Client: My target is a DUF721 domain-containing protein from Gallibacterium: MSLNDKKQIRNQKTLNVNEILQHSSLSGLLEQHQKRQQFYRNIEQCIPTQFRGQIRIAQYNEEKILFHVANGSVRQALLLQQAQLLRSINTLYPDIKQLEFKVIPTMPLSSAV

The starting nanobody is: EVQLVESGGGVVQPGGSLRLSCAASGFWDWKNSDYWYRQAAGIERELIAAITHAAQFFYVDSVKGRFTISRDNSENTMYLQMNSLRAEDTGLYYCARWMSLPWRALYMFKIFSWGQGTLVTVSS

Co-folded model of the target and the binder:
Amino acid sequence: MSLNDKKQIRNQKTLNVNEILQHSSLSGLLEQHQKRQQFYRNIEQCIPTQFRGQIRIAQYNEEKILFHVANGSVRQALLLQQAQLLRSINTLYPDIKQLEFKVIPTMPLSSAV
Amino acid sequence: EVQLVESGGGVVQPGGSLRLSCAASGFWDWKNSDYWYRQAAGIERELIAAITHAAQFFYVDSVKGRFTISRDNSENTMYLQMNSLRAEDTGLYYCARWMSLPWRALYMFKIFSWGQGTLVTVSS
């Protein structure tokens, strides 16, 4: 990896979750929707591929993400690597401080994050 | 924690109607924007209808005139009335809510929440 490659990686813009939570008027509605969709895609990229389809974002604020997960095995596996997952998320969203995981056994398994 | 629970999904014939409900827990005198999304198999959730916190309404063209979003703040419930249903309306329907809550004196706390979804199947 060249020095230019390292500088390019370091120049990637960090994102503020508060910007995703801004909401004011109808004229900005679709723009905010698209920013939220990009947030979900970015978080999905941080999730280990073996769990995709079994985890989705249920709720979030400026500092916390609550995930719904399909079963206790998924929850326990994510808890064991929680620090690594948080570090990956913080690459783009440094203000997120906490991840929570709640088992929802009846959760539709084909859901996108 | 705010929870959203959808209900009212089911199987209907083309041309039929359904009314979806989304009950929210523990909240009533705050600014809300409320949304309905739908997700067909293999596609990202699409926004189909919204009521902003300023009481403005949004509908995508494919549902305009057929679907009506509403809410009853006294029951903390949002609705989606779906008429003239078509096969392409089949999918998983989610409600979502943006909320602004009081936090630490002058700071307002913002939360975005999703329901778990309710299935609508339109088949002949």
């Amino acid at each position: 990896m060249s020095l230019n490659d390292k500088k390019q990686i370091r120049n990637q813009k960090t994102l503020n979750v508060n910007e995703i939570l801004q909401h004011s008027s109808l004229s900005g509605l679709l723009e905010q929707h698209q920013k939220r969709q990009q947030f979900y895609r970015n978080i999905e990229q941080c999730i280990p591929t073996q769990f995709r389809g079994q985890i989705r974002i249920a709720q979030y604020n400026e500092e916390k993400i609550l995930f719904h997960v399909a079963n206790g095995s998924v929850r326990q596996a994510l808890l064991l690597q929680q620090a690594q997952l948080l570090r990956s998320i913080n690459t783009l969203y440094p203000d997120i401080k906490q991840l929570e995981f709640k088992v929802i056994p009846t959760m539709p398994l084909s859901s996108a994050v | 924690e705010v929870q959203l629970v959808e209900s009212g999904g089911g199987v209907v014939q083309p041309g039929g109607s359904l009314r979806l409900s989304c009950a929210a827990s523990g909240f009533w005198d705050w600014k809300n924007s409320d949304y309905w999304y739908r997700q067909a198999a293999g596609i990202e959730r699409e926004l189909i209808a919204a009521i902003t916190h300023a009481a403005q309404f949004f509908y995508v063209d494919s549902v305009k005139g057929r679907f009506t979003i509403s809410r009853d703040n006294s029951e903390n419930t949002m609705y989606l009335q779906m008429n003239s249903l078509r096969a392409e309306d089949t999918g998983l329907y989610y409600c979502a809510r943006w909320m602004s809550l009081p936090w630490r004196a002058l700071y307002m706390f913002k939360i975005f929440s999703w329901g778990q979804g309710t299935l609508v199947t339109v088949s002949s």

How does it sit?

Consultant: All structures and binding outcomes here are computed predictions, not measurements. Numbering runs sequentially along each chain, without an antibody scheme.

The binder's Phe112, in CDR3, and framework Trp114 pair backbone to backbone with target strand residues Tyr60 and Ala58. On the target's helices, CDR2's Phe58 covers Leu26, Leu29 and Leu30, while CDR1's Tyr35 meets Leu29. CDR3's Trp98 lies against target Leu21 and His23.

Client: Consider Phe58→Asp + Lys110→Pro. Does it raise, lower, or preserve binding?

Consultant: It lowers predicted binding sharply. Phe58 covers the target's leucines and Lys110 touches target Leu21, but this candidate has no reliable placement. Charge against leucines or a proline constraining CDR3 could each be responsible.

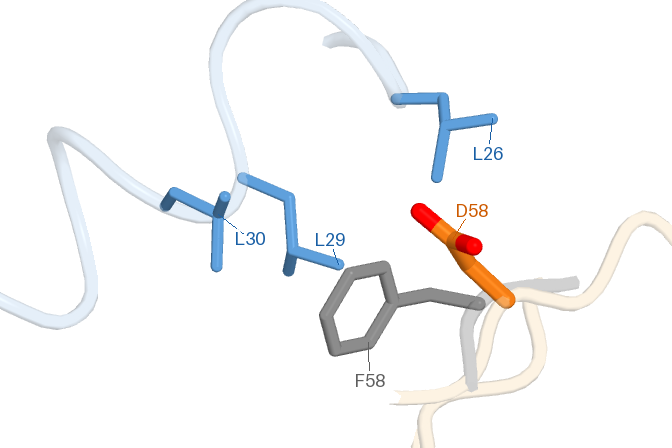
Phe58→Asp overlaid on the parent's pose, with the old side chain gray, the new one orange, and target Leu26, Leu29 and Leu30 blue. The close-ups each come from a single predicted structure, whose polar contacts are dashed; the description keeps to bonds found in a majority of the models.

Client: Is Gln56→Ile a gain-of-affinity mutation?

Consultant: No, predicted affinity falls steeply. In CDR2, Gln56 rests on target Leu26 and hydrogen-bonds to its backbone. Isoleucine's side chain cannot make that bond, which may explain why no convincing complex emerges.

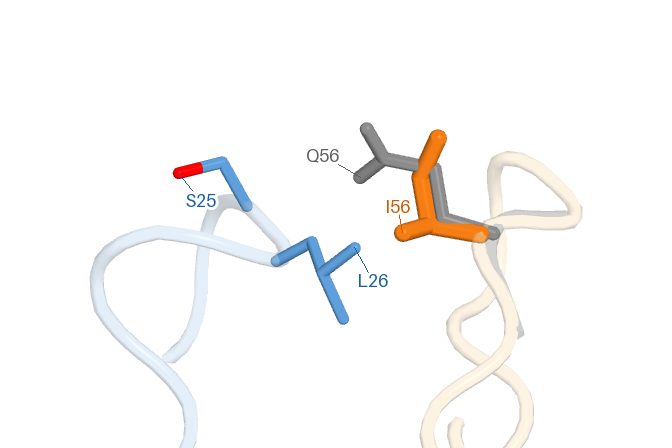
Gln56→Ile overlaid on the parent's pose, beside target Ser25 and Leu26.

Client: Does Phe112→Asp give better affinity than the parent has?

Consultant: No, much poorer predicted affinity. Besides its backbone pairing, Phe112 nestles against target Arg36 and Tyr60. With aspartate the placement is uncertain, suggesting that a charge suited to arginine cannot replace the ring.

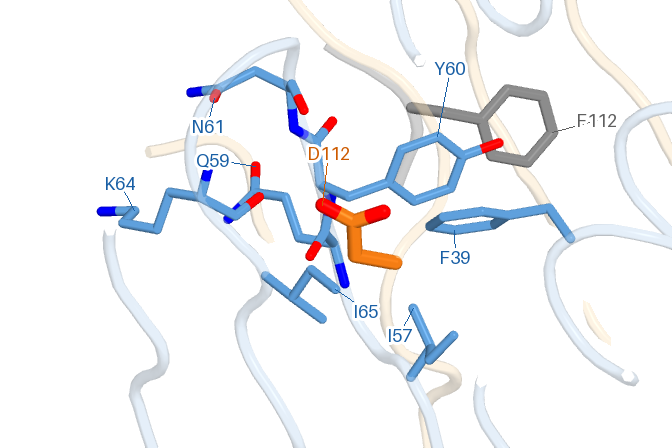
Phe112→Asp overlaid on the parent's pose, near target Gln59, Tyr60 and Asn61.

Client: How would binding shift with Trp98→Gln + Lys110→Ser?

Consultant: It is predicted to strengthen, and this candidate becomes the parent. Gln98 keeps tryptophan's hydrogen bond to the target's Leu21 backbone and its contacts with Leu21 and His23, while Ser110 still touches Leu21. Binder Ser100 gains a hydrogen bond to target His23, though binder Leu47 leaves target Leu29. Smaller side chains may let CDR3 settle better, but neither mutation can be credited alone.

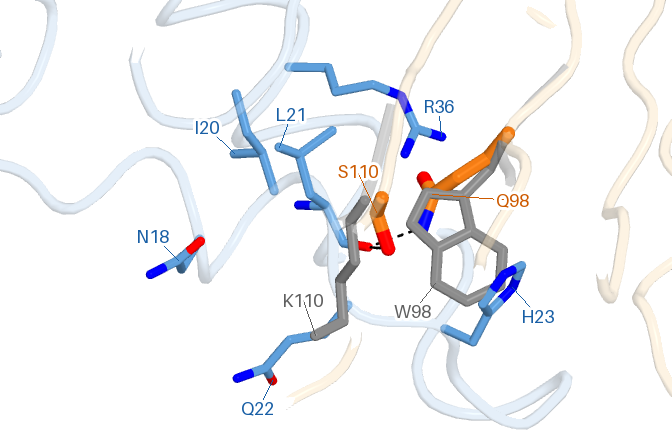
Trp98→Gln + Lys110→Ser, with target Leu21, Gln22, His23 and Arg36.

Client: Which direction does binding move with Asn32→Lys?

Consultant: Far downward, in the prediction. CDR1's Asn32 only grazes target His23, and lysine finds no lasting partner. The damage may be indirect: binder His53 loses target His23, and Gln56 loses its bond to the target's Leu26 backbone.

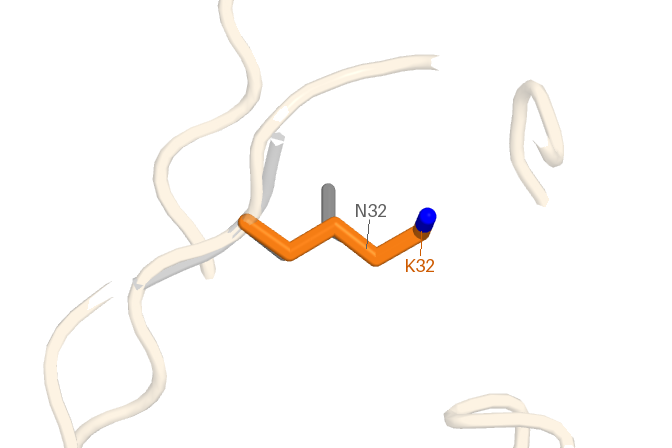
Asn32→Lys, with the parent overlaid on the new pose and no target residue close enough to draw.

Client: Does Gln98→Thr + Phe112→Val impair binding?

Consultant: Yes, predicted binding is badly impaired, with no dependable arrangement. These short, branched side chains may reach neither target Leu21 and His23, as Gln98 does, nor target Arg36 and Tyr60, as Phe112 does. Their effects cannot be separated.

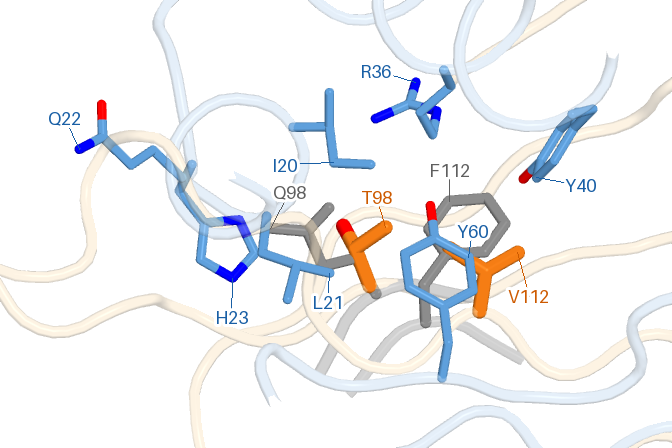
Gln98→Thr + Phe112→Val overlaid on the parent's pose, with target Leu21, His23, Arg36 and Tyr60.

Client: Consider Phe57→Trp. Does it raise, lower, or preserve binding?

Consultant: It greatly lowers modelled binding. Phe57 just brushes target Leu26, and tryptophan holds no contact. Binder His53 and Gln56 stop resting on target His23 and Leu26 respectively, so the larger ring may disturb CDR2.

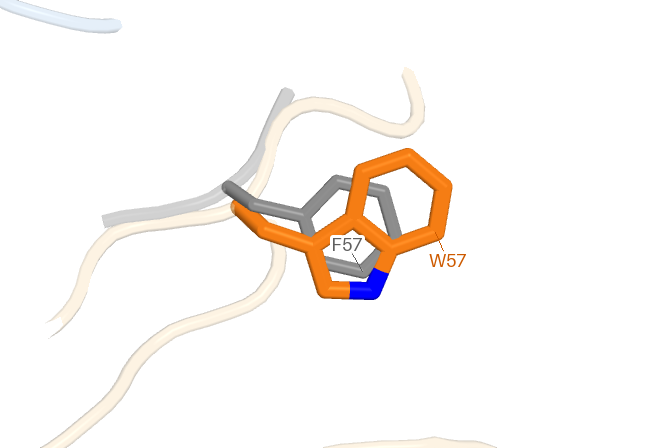
Phe57→Trp, with no target residue near enough to show.

Client: Is Tyr35→Trp + His53→Ser a gain-of-affinity change?

Consultant: No, predicted affinity drops heavily. Trp35 extends beyond tyrosine's partner, target Leu29, to His33 and Arg36. Ser53 gives up target His23 and merely skims Ser24, while binder Gln98 loses its bond to the target's Leu21 backbone. Broader helix contact apparently cannot offset such losses.

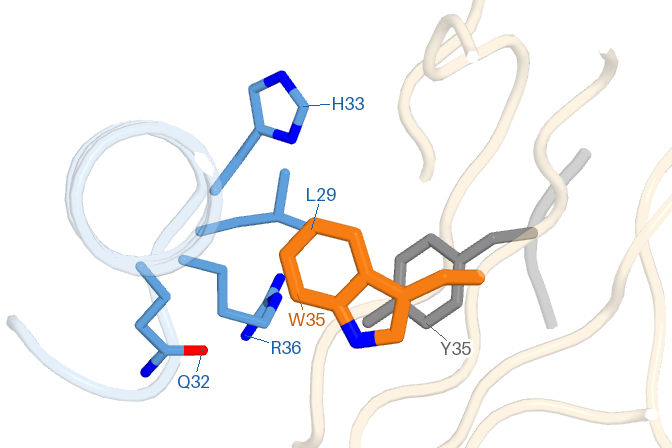
Tyr35→Trp, with target Leu29, Gln32, His33 and Arg36.

Client: Does Tyr35→Glu + Phe112→Asn give better affinity than the parent has?

Consultant: No, far poorer computed affinity, and no trustworthy placement. The rings that meet target Leu29, Arg36 and Tyr60 give way to smaller polar groups, probably removing useful packing at both sites.

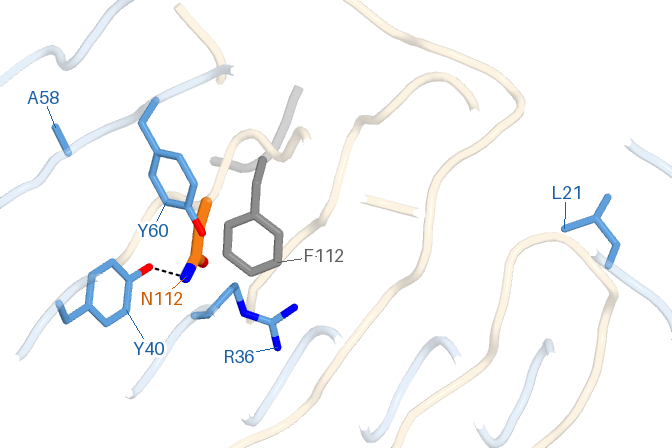
Phe112→Asn, with target Arg36, Tyr40 and Tyr60.

Client: How would binding shift with Tyr35→Met + Phe58→Trp?

Consultant: It is expected to weaken greatly. Met35 still touches target Leu29, but Trp58 loses that leucine, keeping Leu26 and Leu30. The binder shifts, and its Gln98 leaves target Leu21. Hydrophobic character alone seems insufficient without the matching shape.

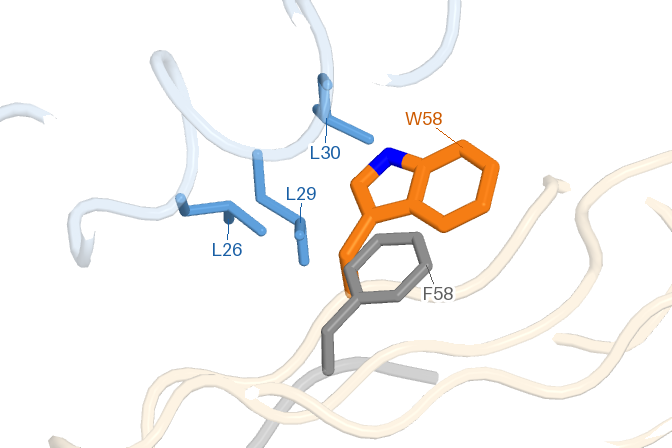
Phe58→Trp, with target Leu26, Leu29 and Leu30.

Client: Which direction does binding move with Gln98→Asp?

Consultant: Steeply downward, as modelled. Asp98 trades target Leu21 and His23 for a salt bridge with Arg36, and the binder moves. Aspartate is shorter and lacks the side-chain NH that glutamine and tryptophan share, which plausibly costs the backbone bond.

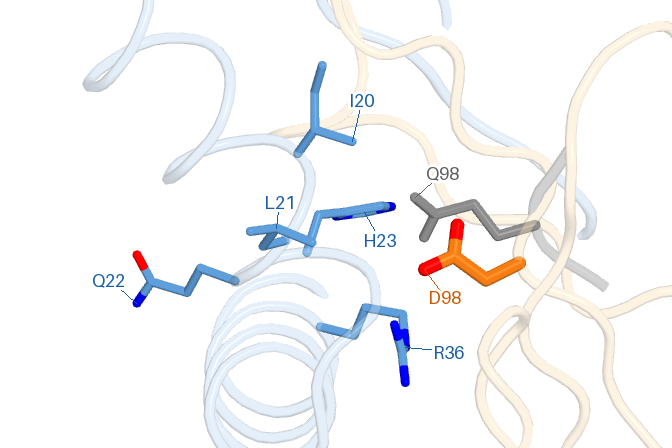
Gln98→Asp, with target Leu21, His23 and Arg36.

Client: Does Phe58→Asp + Phe112→Asp impair binding?

Consultant: Yes, severely in the prediction, leaving no settled complex. The rings covering the target's leucine patch and Tyr60 both become carboxylates. Phe112→Asp is already damaging alone, so this says little about position 58.

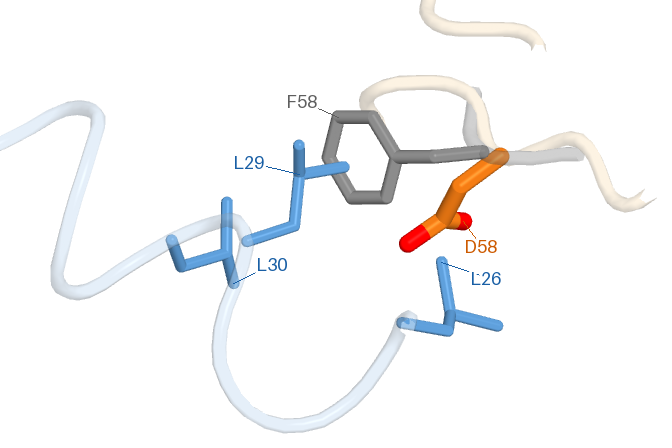
Phe58→Asp overlaid on the parent's pose, facing target Leu26, Leu29 and Leu30.

Client: Consider Gln98→Ile. Does it raise, lower, or preserve binding?

Consultant: It lowers predicted binding drastically, and the binder cannot be placed with confidence. Isoleucine might seem a natural neighbor for target Leu21, but it cannot reproduce glutamine's bond to that residue's backbone, which probably matters more.

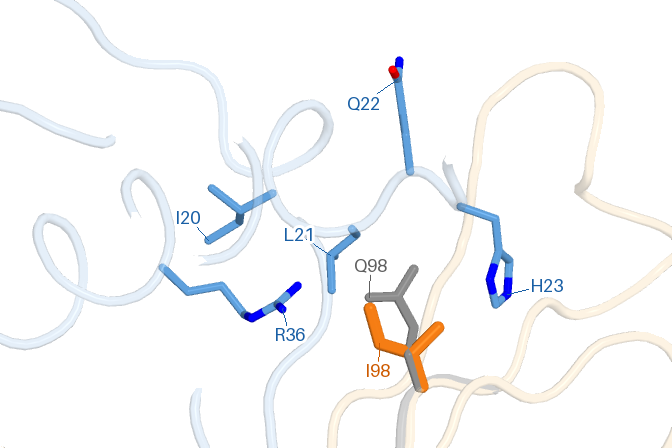
Gln98→Ile overlaid on the parent's pose, with target Leu21, His23 and Arg36.

Client: Is Tyr35→Asn + Ser100→Gln a gain-of-affinity change?

Consultant: No, computed affinity is much reduced. Asn35 hardly reaches target Leu29, and Gln100 bonds to the target's Ser25 backbone instead of His23. The binder shifts, losing Phe58's contact with target Leu29 and Gln98's bond to target Leu21. New hydrogen bonds elsewhere apparently do not compensate.

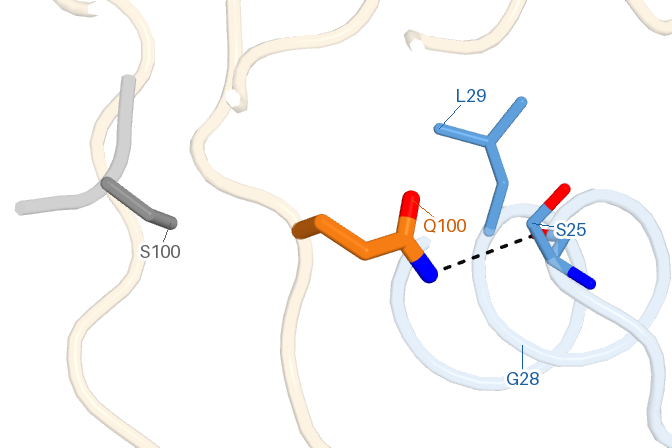
Ser100→Gln, with the parent overlaid on the new pose, near target Ser25, Gly28 and Leu29.

Client: Does Phe112→Tyr give better affinity than the parent has?

Consultant: No, far poorer predicted affinity. Only a hydrogen-to-hydroxyl swap separates them, yet no reliable fit emerges. The site beside target Arg36 and Tyr60 may lack room or a partner for that hydroxyl.

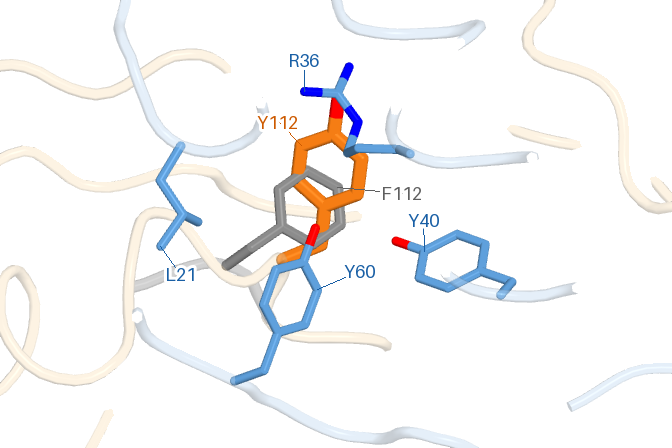
Phe112→Tyr overlaid on the parent's pose, with target Leu21, Arg36, Tyr40 and Tyr60.

Client: How would binding shift with Gln56→Glu?

Consultant: It is expected to strengthen, making this candidate the parent. Glu56 keeps glutamine's contact with target Leu26 and the bond to its backbone. A carboxylate may accept that bond more strongly, whereas isoleucine's side chain cannot accept it at all. Binder Lys31 and Gln98 gain hydrogen bonds to target His23 and Arg36 respectively, while binder Gly115 loses its bond to target Arg56.

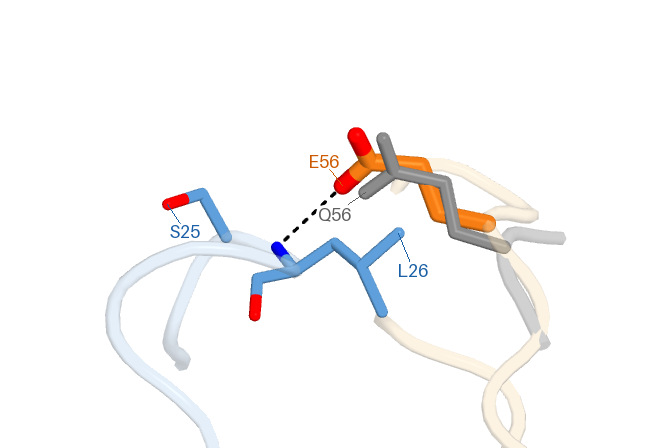
Gln56→Glu, beside target Ser25 and Leu26.

Client: Which direction does binding move with Gln98→Tyr + Met108→Lys?

Consultant: Sharply downward, by prediction. Gln98 engages target Leu21, Gln22, His23 and Arg36, whereas tyrosine only grazes Arg36. Position 108 skims target Glu62 either way. The binder shifts, and its Lys31 and Ser33 lose target His23. Tyrosine looks the likelier cause, though it is not isolated.

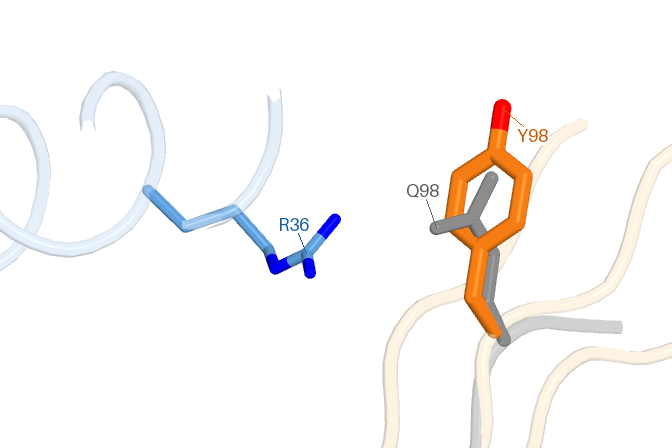
Gln98→Tyr, with the parent overlaid on the new pose, near target Arg36.

Client: Which design comes out best overall?

Consultant: The one carrying Gln56→Glu + Trp98→Gln + Lys110→Ser, predicted to bind far better than the start, with a confidently modelled interface: EVQLVESGGGVVQPGGSLRLSCAASGFWDWKNSDYWYRQAAGIERELIAAITHAAEFFYVDSVKGRFTISRDNSENTMYLQMNSLRAEDTGLYYCARQMSLPWRALYMFSIFSWGQGTLVTVSS

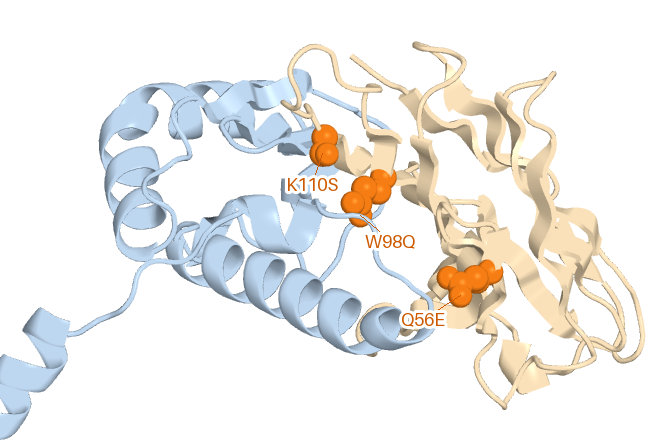
The final complex, with the target pale blue, the binder pale orange and side chains that differ from the start as orange spheres.

Client: What does this target want from a binder?

Consultant: The predictions favor phenylalanine at binder position 112, against target Arg36 and Tyr60, where even tyrosine fares badly. They also favor keeping Phe58 and Tyr35 on the target's leucines, though that evidence comes only from paired mutations. Framework Trp114, Tyr37, Glu1 and Glu44 also hold the target in the final model, but remain untested.

Polar side chains are favored where the target exposes backbone: an acceptor, preferably glutamate, at binder position 56 for target Leu26, and an NH donor at 98 for target Leu21, best as glutamine alongside Ser110. Binder Lys31, Ser33, His53 and Ser100 gather around target His23, an arrangement that appears worth preserving.

The predictions disfavor isoleucine at 56 or 98, aspartate at 98 or 112, and the larger Lys32 or Trp57, even though those positions scarcely meet the target. Avoid judging by a new contact alone: Gln98's bond to target Arg36 appears in much poorer candidates as well as in the best.